Editing a nanobody against a YCII-related protein

The target was a YCII-related domain-containing protein from Chloroflexota, possibly just one domain of it. Its site combined loops, helices and a few strand residues, offering aromatic side chains, exposed backbone and a cluster of glutamates.

Target sequence: MASQPDGKQVNTGEMILAQFGLLYVGEPKFSGSEEEGQAHQQRYFAWLDGLGDAAVNRGIPFGPPTRVDATGVSSEAREDRLTGLTIIEAEDMDAAIEIAKACPYIELAALDVVQIFQM

Starting nanobody: QVQLVESGGGVVQAGGSLRLSCAASGSISSDNYMAWYRQAPGNVRRLVAAISSIGGSTNYEDSVRGRFTISRDNAENTVSLQMNSLKPEDTAIYYCNVQDRIGVPFLGESSWGQGTQVTVSS

Folding the sequences together gives this model.
């Protein structure tokens, strides 16, 4: 069925990419030689550089959290506390997960991959 | 520019204890890691323990876990390493290290002290 003869319809959102947070979970627990630590850091920077325009924000470090709930306020250390965030654009969650699998950070700690929705 | 001065090394009998101290001076980010590395004869420098300035999170090499305790004083920018139950294999030059934490880990400048010798005799 032919569409309207008004020609092309250009949707500026044709290349809509979703945004994902790569949440850095835990403090990285490095053990090894100085050279091994430097090599890991270089691989991390190479991974980060390789994201190019997909990296909406290359890195935001977090300070230690303070939890507030109905029982009160706690600053007790937790092994799984969030230590930072990188924001990326990807086609979908599967693509974001593949980016996260390649991140050298997961060798020392973990990443949580969360989609960021526009309100 | 950061300067690091270690102290507290020496010779000790196996089973003994030593406490290393390191004072950092100069321009240091308030968000940093301080660490002790060691270099045994014929080996490369390896991490012993590290501690973050924010939150005081610690990390230890497996061979020292439970025997060594790292601690820091953020107001004085000093880091200490309490070494208990020392073994001859702990013999090494111990180096103090500071690294600014800018963004995701190990992104900042790294500075090293001159080292202090620890010798554990049997």
């Amino acid at each position: 069925m032919a569409s309207q003869p008004d020609g092309k319809q250009v949707n500026t959102g044709e290349m809509i990419l979703a945004q994902f947070g790569l949440l850095y979970v835990g403090e990285p627990k490095f053990s090894g030689s100085e050279e091994e630590g430097q090599a890991h850091q270089q691989r991390y920077f190479a991974w980060l550089d390789g994201l190019g325009d997909a990296a909406v924000n290359r890195g935001i470090p977090f300070g230690p959290p303070t939890r507030v709930d109905a029982t009160g306020v706690s600053s007790e250390a937790r092994e799984d506390r969030l230590t930072g965030l990188t924001i990326i654009e990807a086609e979908d969650m599967d693509a974001a997960i593949e980016i996260a699998k390649a991140c050298p950070y997961i060798e020392l700690a973990a990443l949580d991959v969360v989609q960021i929705f526009q309100m | 520019q950061v300067q690091l001065v270690e102290s507290g090394g020496g010779v000790v009998q196996a089973g003994g204890s030593l406490r290393l101290s390191c004072a950092a001076s100069g321009s240091i980010s308030s968000d940093n890691y301080m660490a002790w590395y060691r270099q045994a004869p014929g080996n490369v420098r390896r991490l012993v323990a590290a501690i973050s300035s924010i939150g005081g999170s610690t990390n230890y090499e497996d061979s020292v876990r439970g025997r060594f305790t790292i601690s820091r004083d953020n107001a004085e920018n000093t880091v200490s390493l309490q070494m208990n139950s020392l073994k001859p294999e702990d013999t090494a030059i111990y180096y103090c290290n500071v690294q600014d934490r800018i963004g995701v880990p190990f992104l900042g400048e790294s500075s090293w002290g001159q080292g202090t010798q620890v010798t554990v005799s049997s």

Residues are numbered sequentially along each chain, not by an antibody scheme. All structures and outcomes here were computed, so every statement about binding is a prediction and not a measurement.

In the starting model, the nanobody's framework lay along the target's F30 to E36, with salt bridges from binder R45 and R46 to target E34 and E36. CDR1 and CDR2 met the target around E27 and K29, while CDR3 reached toward its Y24, Y44 and F45. Each trial was made on the best design so far and compared with it.

Trial 1 changed R to E at position 101, in CDR3, and was predicted to be very harmful. The arginine had hydrogen bonded to the backbone of target F62, and the variant could not be placed reliably on the target. Glutamate is shorter, oppositely charged and normally unable to donate a side-chain hydrogen bond, any of which might have mattered.

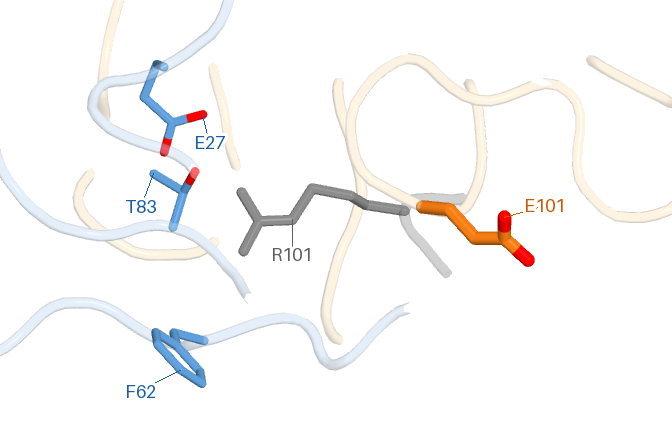
R to E at 101, overlaid on the earlier pose near target E27, F62 and T83, with the old side chain gray, the new one orange and target residues blue. The close-ups each come from a single predicted structure, whose polar contacts are dashed; only those that persist from model to model count as bonds in the text.

Trial 2, L to T at position 107 in CDR3, was predicted to destabilize the complex. The leucine had rested against target Y44 and F45, whereas the threonine variant had no dependable binding geometry. A smaller, more polar side chain probably covered those aromatic rings less well.

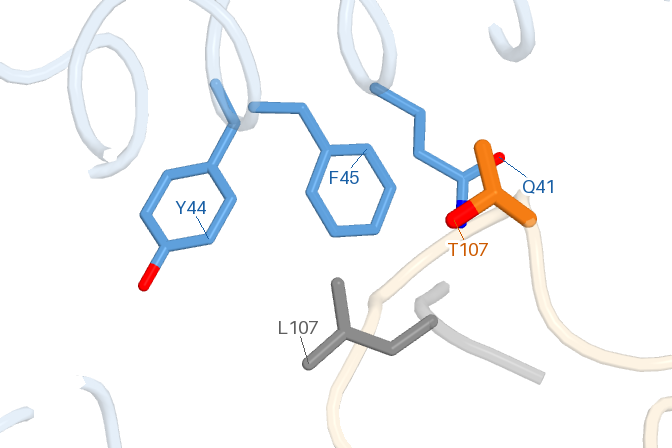
L to T at 107, overlaid on the earlier pose near target Q41, Y44 and F45.

Trial 3 changed P to K at position 105, also in CDR3, and the calculation disfavored it. The proline had nestled against the target's P28 and Y105; with lysine, the placement of the nanobody became uncertain. Proline is compact and restricts the backbone, so a long, flexible, charged replacement may have disturbed both the packing and the loop's shape.

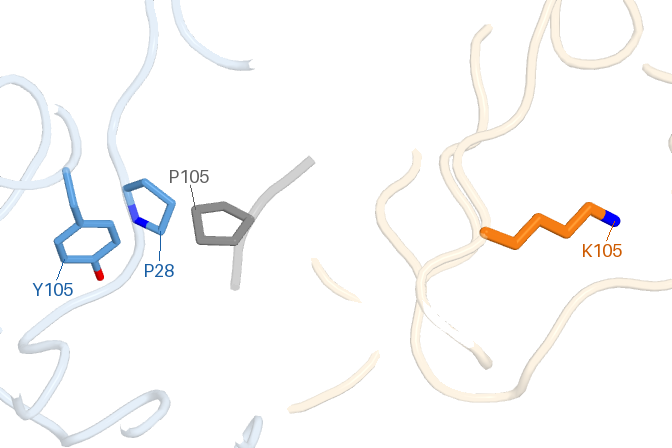
P to K at 105, overlaid on the earlier pose near target P28 and Y105.

In trial 4, Y to H at position 33 in CDR1 was predicted to be damaging. The tyrosine had hydrogen bonded to target E27, and the variant gave no trustworthy model of the complex. Histidine can donate a hydrogen bond too, but perhaps lacked the reach of the tyrosine hydroxyl.

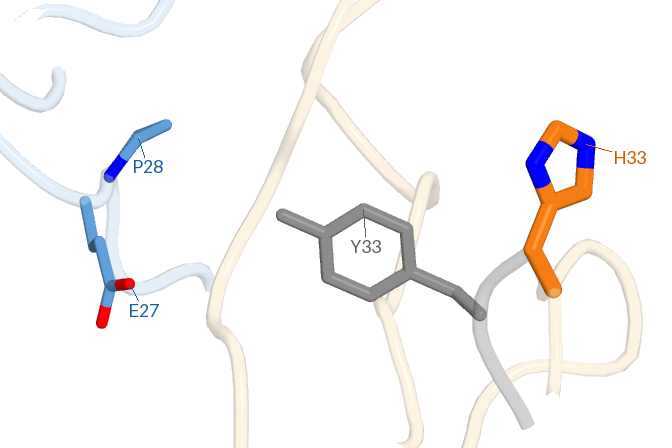
Y to H at 33, with target E27 and P28.

Trial 5 changed N to R at position 59, in CDR2, which was predicted to be harmful. The asparagine had lain against target K29 and hydrogen bonded to the backbone of target F30. No clear arrangement emerged with arginine, plausibly because it was too long for that bond and brought positive charge next to a lysine. All the edits up to here were discarded.

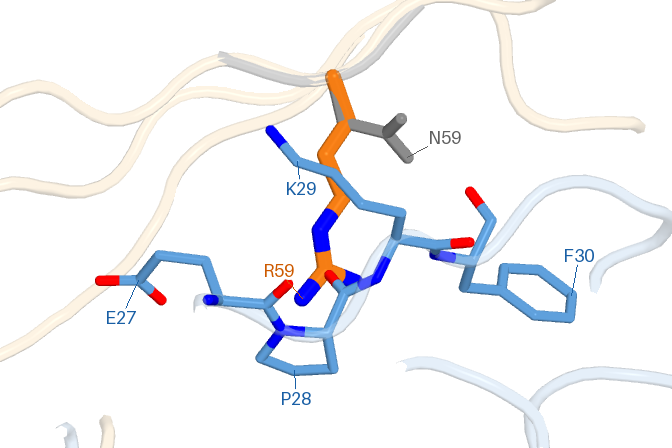
N to R at 59, overlaid on the earlier pose near target E27, P28, K29 and F30.

Trial 6, I to L at position 54 in CDR2, was predicted to stabilize the complex. Isoleucine had touched target G63 and P64, while leucine kept only P64. Elsewhere, binder F106 gained contact with target L108. Moving the side chain's branch point may have let the nanobody settle a little differently, though the local contacts did not explain the gain. This became the best design so far.

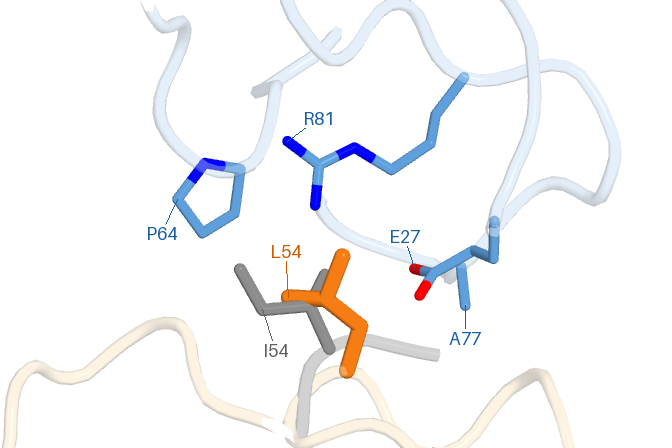
I to L at 54, with the old binder overlaid on the new pose near target E27, P64, A77 and R81.

Trial 7 combined three CDR3 edits: Q to R at position 99, V to T at position 104 and G to F at position 108. Together they were predicted to be advantageous. Neither Q99 nor G108 had made a lasting contact, but R99 and F108 both lay against target F30, and the backbone of F108 hydrogen bonded to target Q41. Position 104 moved from target Y24 and G59 to target L48.

The neighbors shifted as well. Binder Y33 gained target F30, and binder L47 gained target S31. Binder P105 traded the target's Y105 for its G59, and binder F106 stopped packing against target Q41. Enclosing the F30 ring more fully was a plausible source of the benefit, but this trial could not credit any single edit. All three were carried forward.

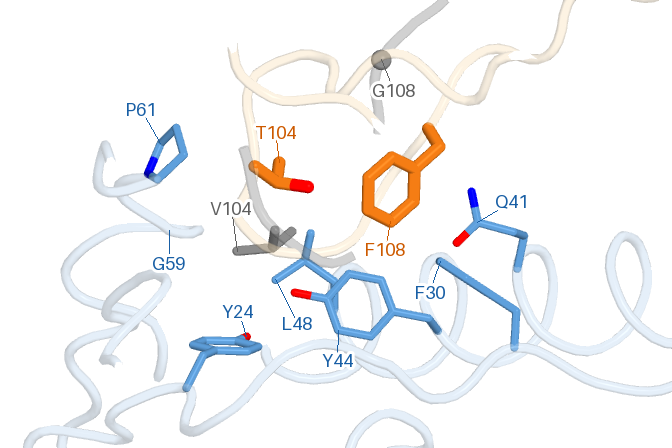
V to T at 104 and G to F at 108, with target Y24, F30, Q41, Y44, L48, G59 and P61.

Trial 8 changed S to K at position 52, in CDR2, and was strongly disfavored by the calculation. The serine had only grazed target E27, and the lysine variant found no convincing fit. A lysine near a glutamate looks attractive, but there may have been too little room, with binder Y33 and S57 already around E27.

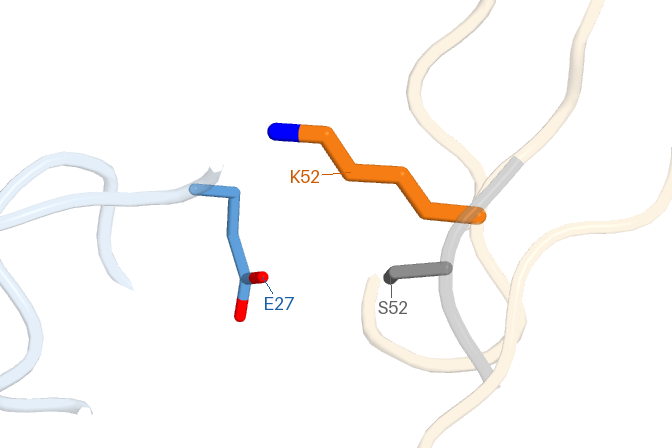
S to K at 52, with target E27.

Trial 9 combined S to L at position 52, R to G at position 99 and L to A at position 107, a set predicted to be very damaging. The original residues had met target E27 (lightly), F30, and the Y44 and F45 pair, respectively. The variant's contacts could not be read with confidence. It added bulk beside an acid and removed side-chain surface from aromatic patches, and the blame could not be divided.

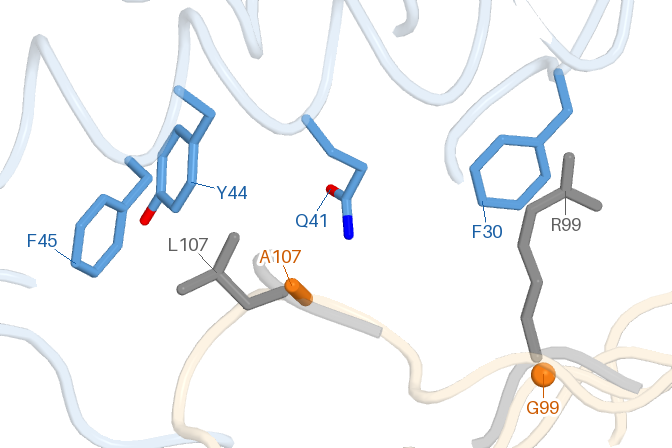
L to A at 107 and R to G at 99, overlaid on the earlier pose near target F30, Q41, Y44 and F45.

Trial 10, R to S at position 101, was predicted to destabilize the complex greatly. In the best design so far, this arginine lay against target P61, and serine left the docking unresolved. Since serine is neutral, the earlier glutamate result probably reflected the loss of arginine, and not just an added negative charge.

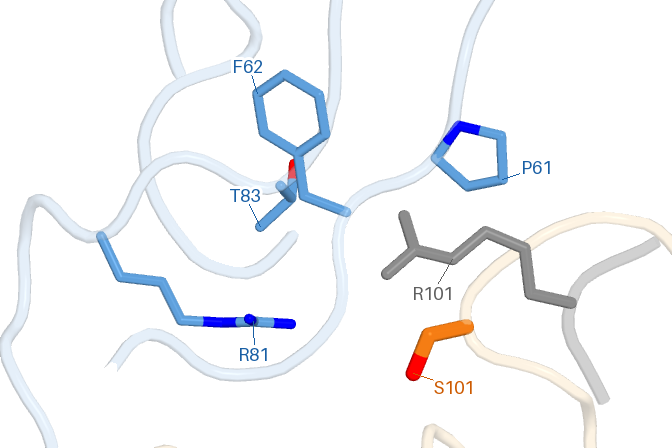
R to S at 101, overlaid on the earlier pose near target P61, F62, R81 and T83.

Trial 11 changed F to H at position 108 and was predicted to be very harmful. Phenylalanine had covered target F30 while its backbone bonded to target Q41; the histidine variant had no reliable placement. Histidine has the same backbone groups, so the likelier problem was its smaller, more polar ring.

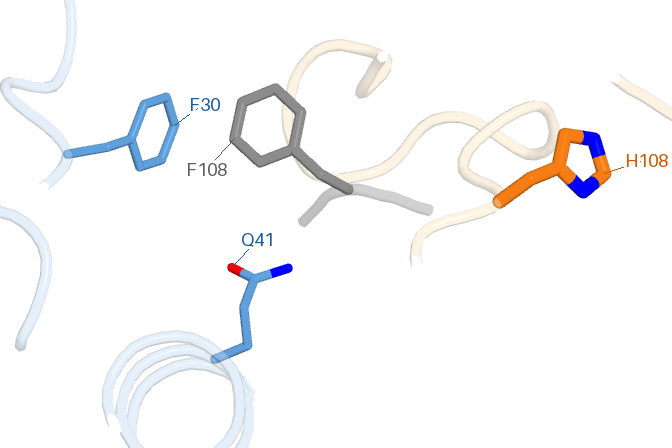
F to H at 108, overlaid on the earlier pose near target F30 and Q41.

The edit in trial 12, P to L at position 105, was disfavored by the calculation. Proline had by then been tucked against target Y24, G59, I60 and G84, whereas leucine merely brushed target Y44 and F45. Binder Y33 and L47 also lost their packing with target F30, and binder S57 lost its hydrogen bond to target K29. With both lysine and leucine faring worse, proline's shape and stiffness seemed to matter more than hydrophobicity alone.

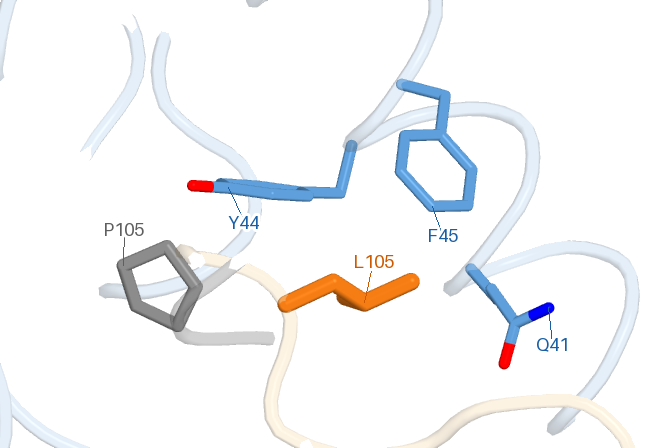
P to L at 105, with the old binder overlaid on the new pose near target Q41, Y44 and F45.

Trial 13 changed R to S at position 99, which was predicted to be highly damaging. Arginine had leaned on target F30, and with serine the model did not settle on a binding mode. Arginine's long chain and flat, charged tip suit an aromatic ring that serine probably could not reach. This isolated R99 as important in this design, though it made no comparison with the original glutamine.

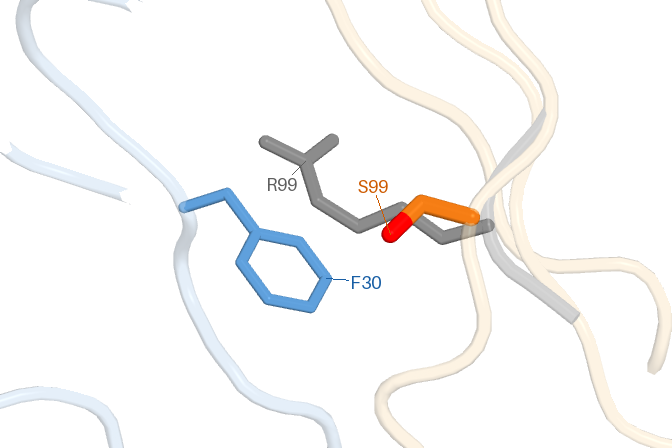
R to S at 99, overlaid on the earlier pose near target F30.

In trial 14, R to I at position 101 was strongly disfavored by the calculation. Isoleucine might have replaced the arginine's packing against target P61, yet the complex was left poorly defined. Acidic, small polar and hydrophobic replacements had now all fared much worse, suggesting a need for arginine's length, charge or hydrogen bond donors.

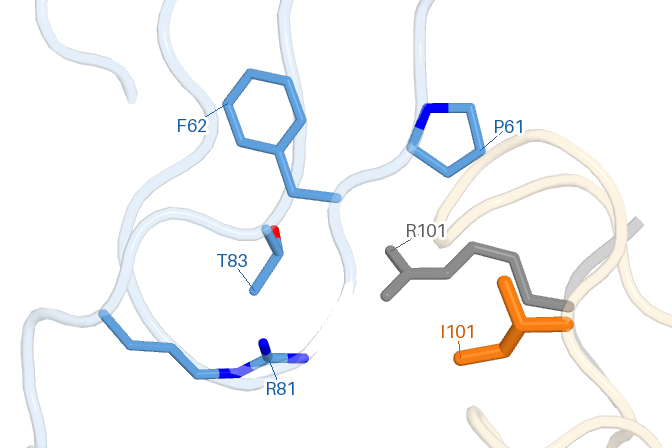
R to I at 101, overlaid on the earlier pose near target P61, F62, R81 and T83.

Trial 15, Y to R at position 33, was predicted to destabilize the complex severely. The tyrosine had hydrogen bonded to target E27 and packed against it, along with target P28 and F30. The arginine variant yielded no credible arrangement, despite the chance of a salt bridge. Together with the histidine result, this suggested that the site needed both the broad ring and a well-placed hydroxyl.

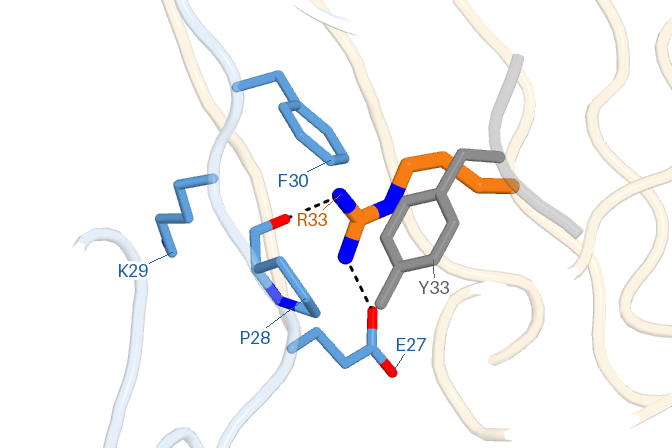
Y to R at 33, with target E27, P28, K29 and F30.

Trial 16 changed F to Y at position 106, in CDR3, and was predicted to be tolerated, with essentially no change. Both rings sat among the target's P28, H40, Y44, Y105 and L108, and tyrosine added a hydrogen bond to H40. That bond may only have repaid the cost of taking a hydroxyl out of water. The best design so far remained the one from trial 7.

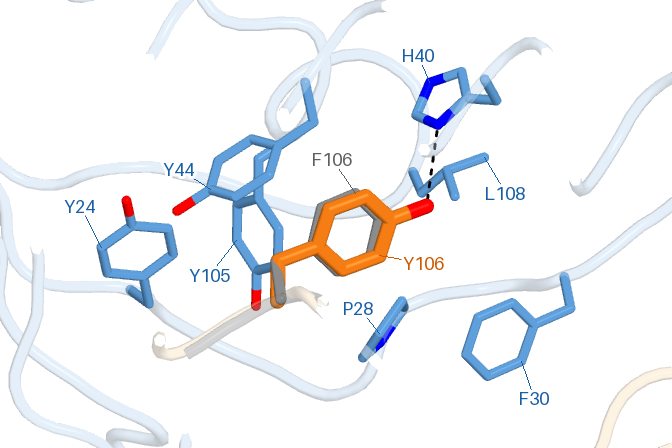
F to Y at 106, with target Y24, P28, F30, H40, Y44, Y105 and L108.

Trial 17, D to Q at position 100 in CDR3, was predicted to be helpful. Neither residue made a persistent contact with the target. Elsewhere, binder T58 recovered a backbone hydrogen bond to target K29, and binder R45 lost its packing against target E34 while keeping the salt bridge. The effect was presumably indirect, perhaps through loop shape or the removal of a negative charge near an acidic target. The edit was kept.

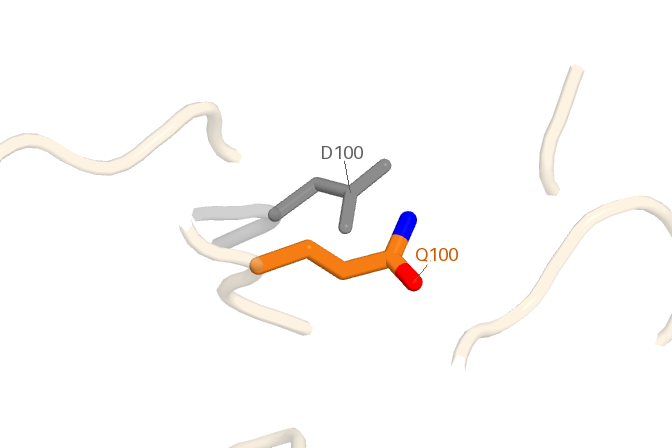
D to Q at 100, with no target residue close enough to be drawn.

That last variant was the best overall and was predicted to bind far better than the start, with a confidently modeled interface. It carried I to L at position 54, Q to R at 99, D to Q at 100, V to T at 104 and G to F at 108.

Final nanobody: QVQLVESGGGVVQAGGSLRLSCAASGSISSDNYMAWYRQAPGNVRRLVAAISSLGGSTNYEDSVRGRFTISRDNAENTVSLQMNSLKPEDTAIYYCNVRQRIGTPFLFESSWGQGTQVTVSS

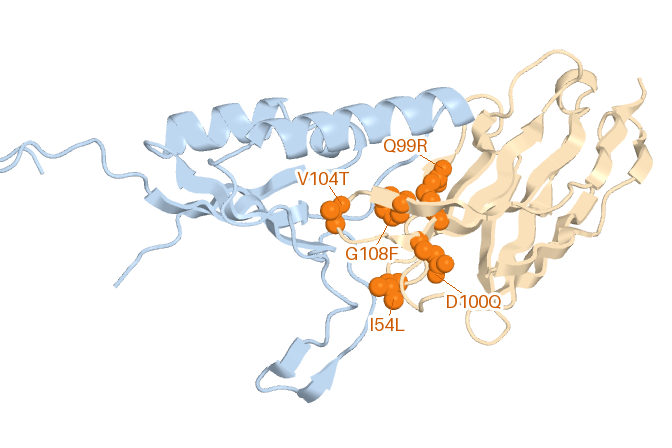
The final complex, with the target pale blue, the binder pale orange and the side chains that differ from the start as orange spheres.

For this target, the predictions favored surrounding its F30 with large side chains: tyrosine at binder position 33, which also bonded to target E27, arginine at 99 and phenylalanine at 108. In the rest of CDR3, they favored proline at 105, phenylalanine or tyrosine at 106, leucine at 107 against target Y44 and F45, and neutral glutamine over aspartate at 100. They also favored arginine at 101, although its final position near the like-charged target R81 did not explain why. In CDR2 they favored small serine at 52, leucine at 54 and asparagine at 59. Framework R45, R46 and L47 held the target's F30 to E36 stretch in the models but were never edited, and T104 was never tested alone.

The predictions argued against shrinking the side chains that covered the target's aromatic rings or making them more polar, replacing the CDR3 proline, and putting long basic residues at 33, 52 or 59, even with a target glutamate close by.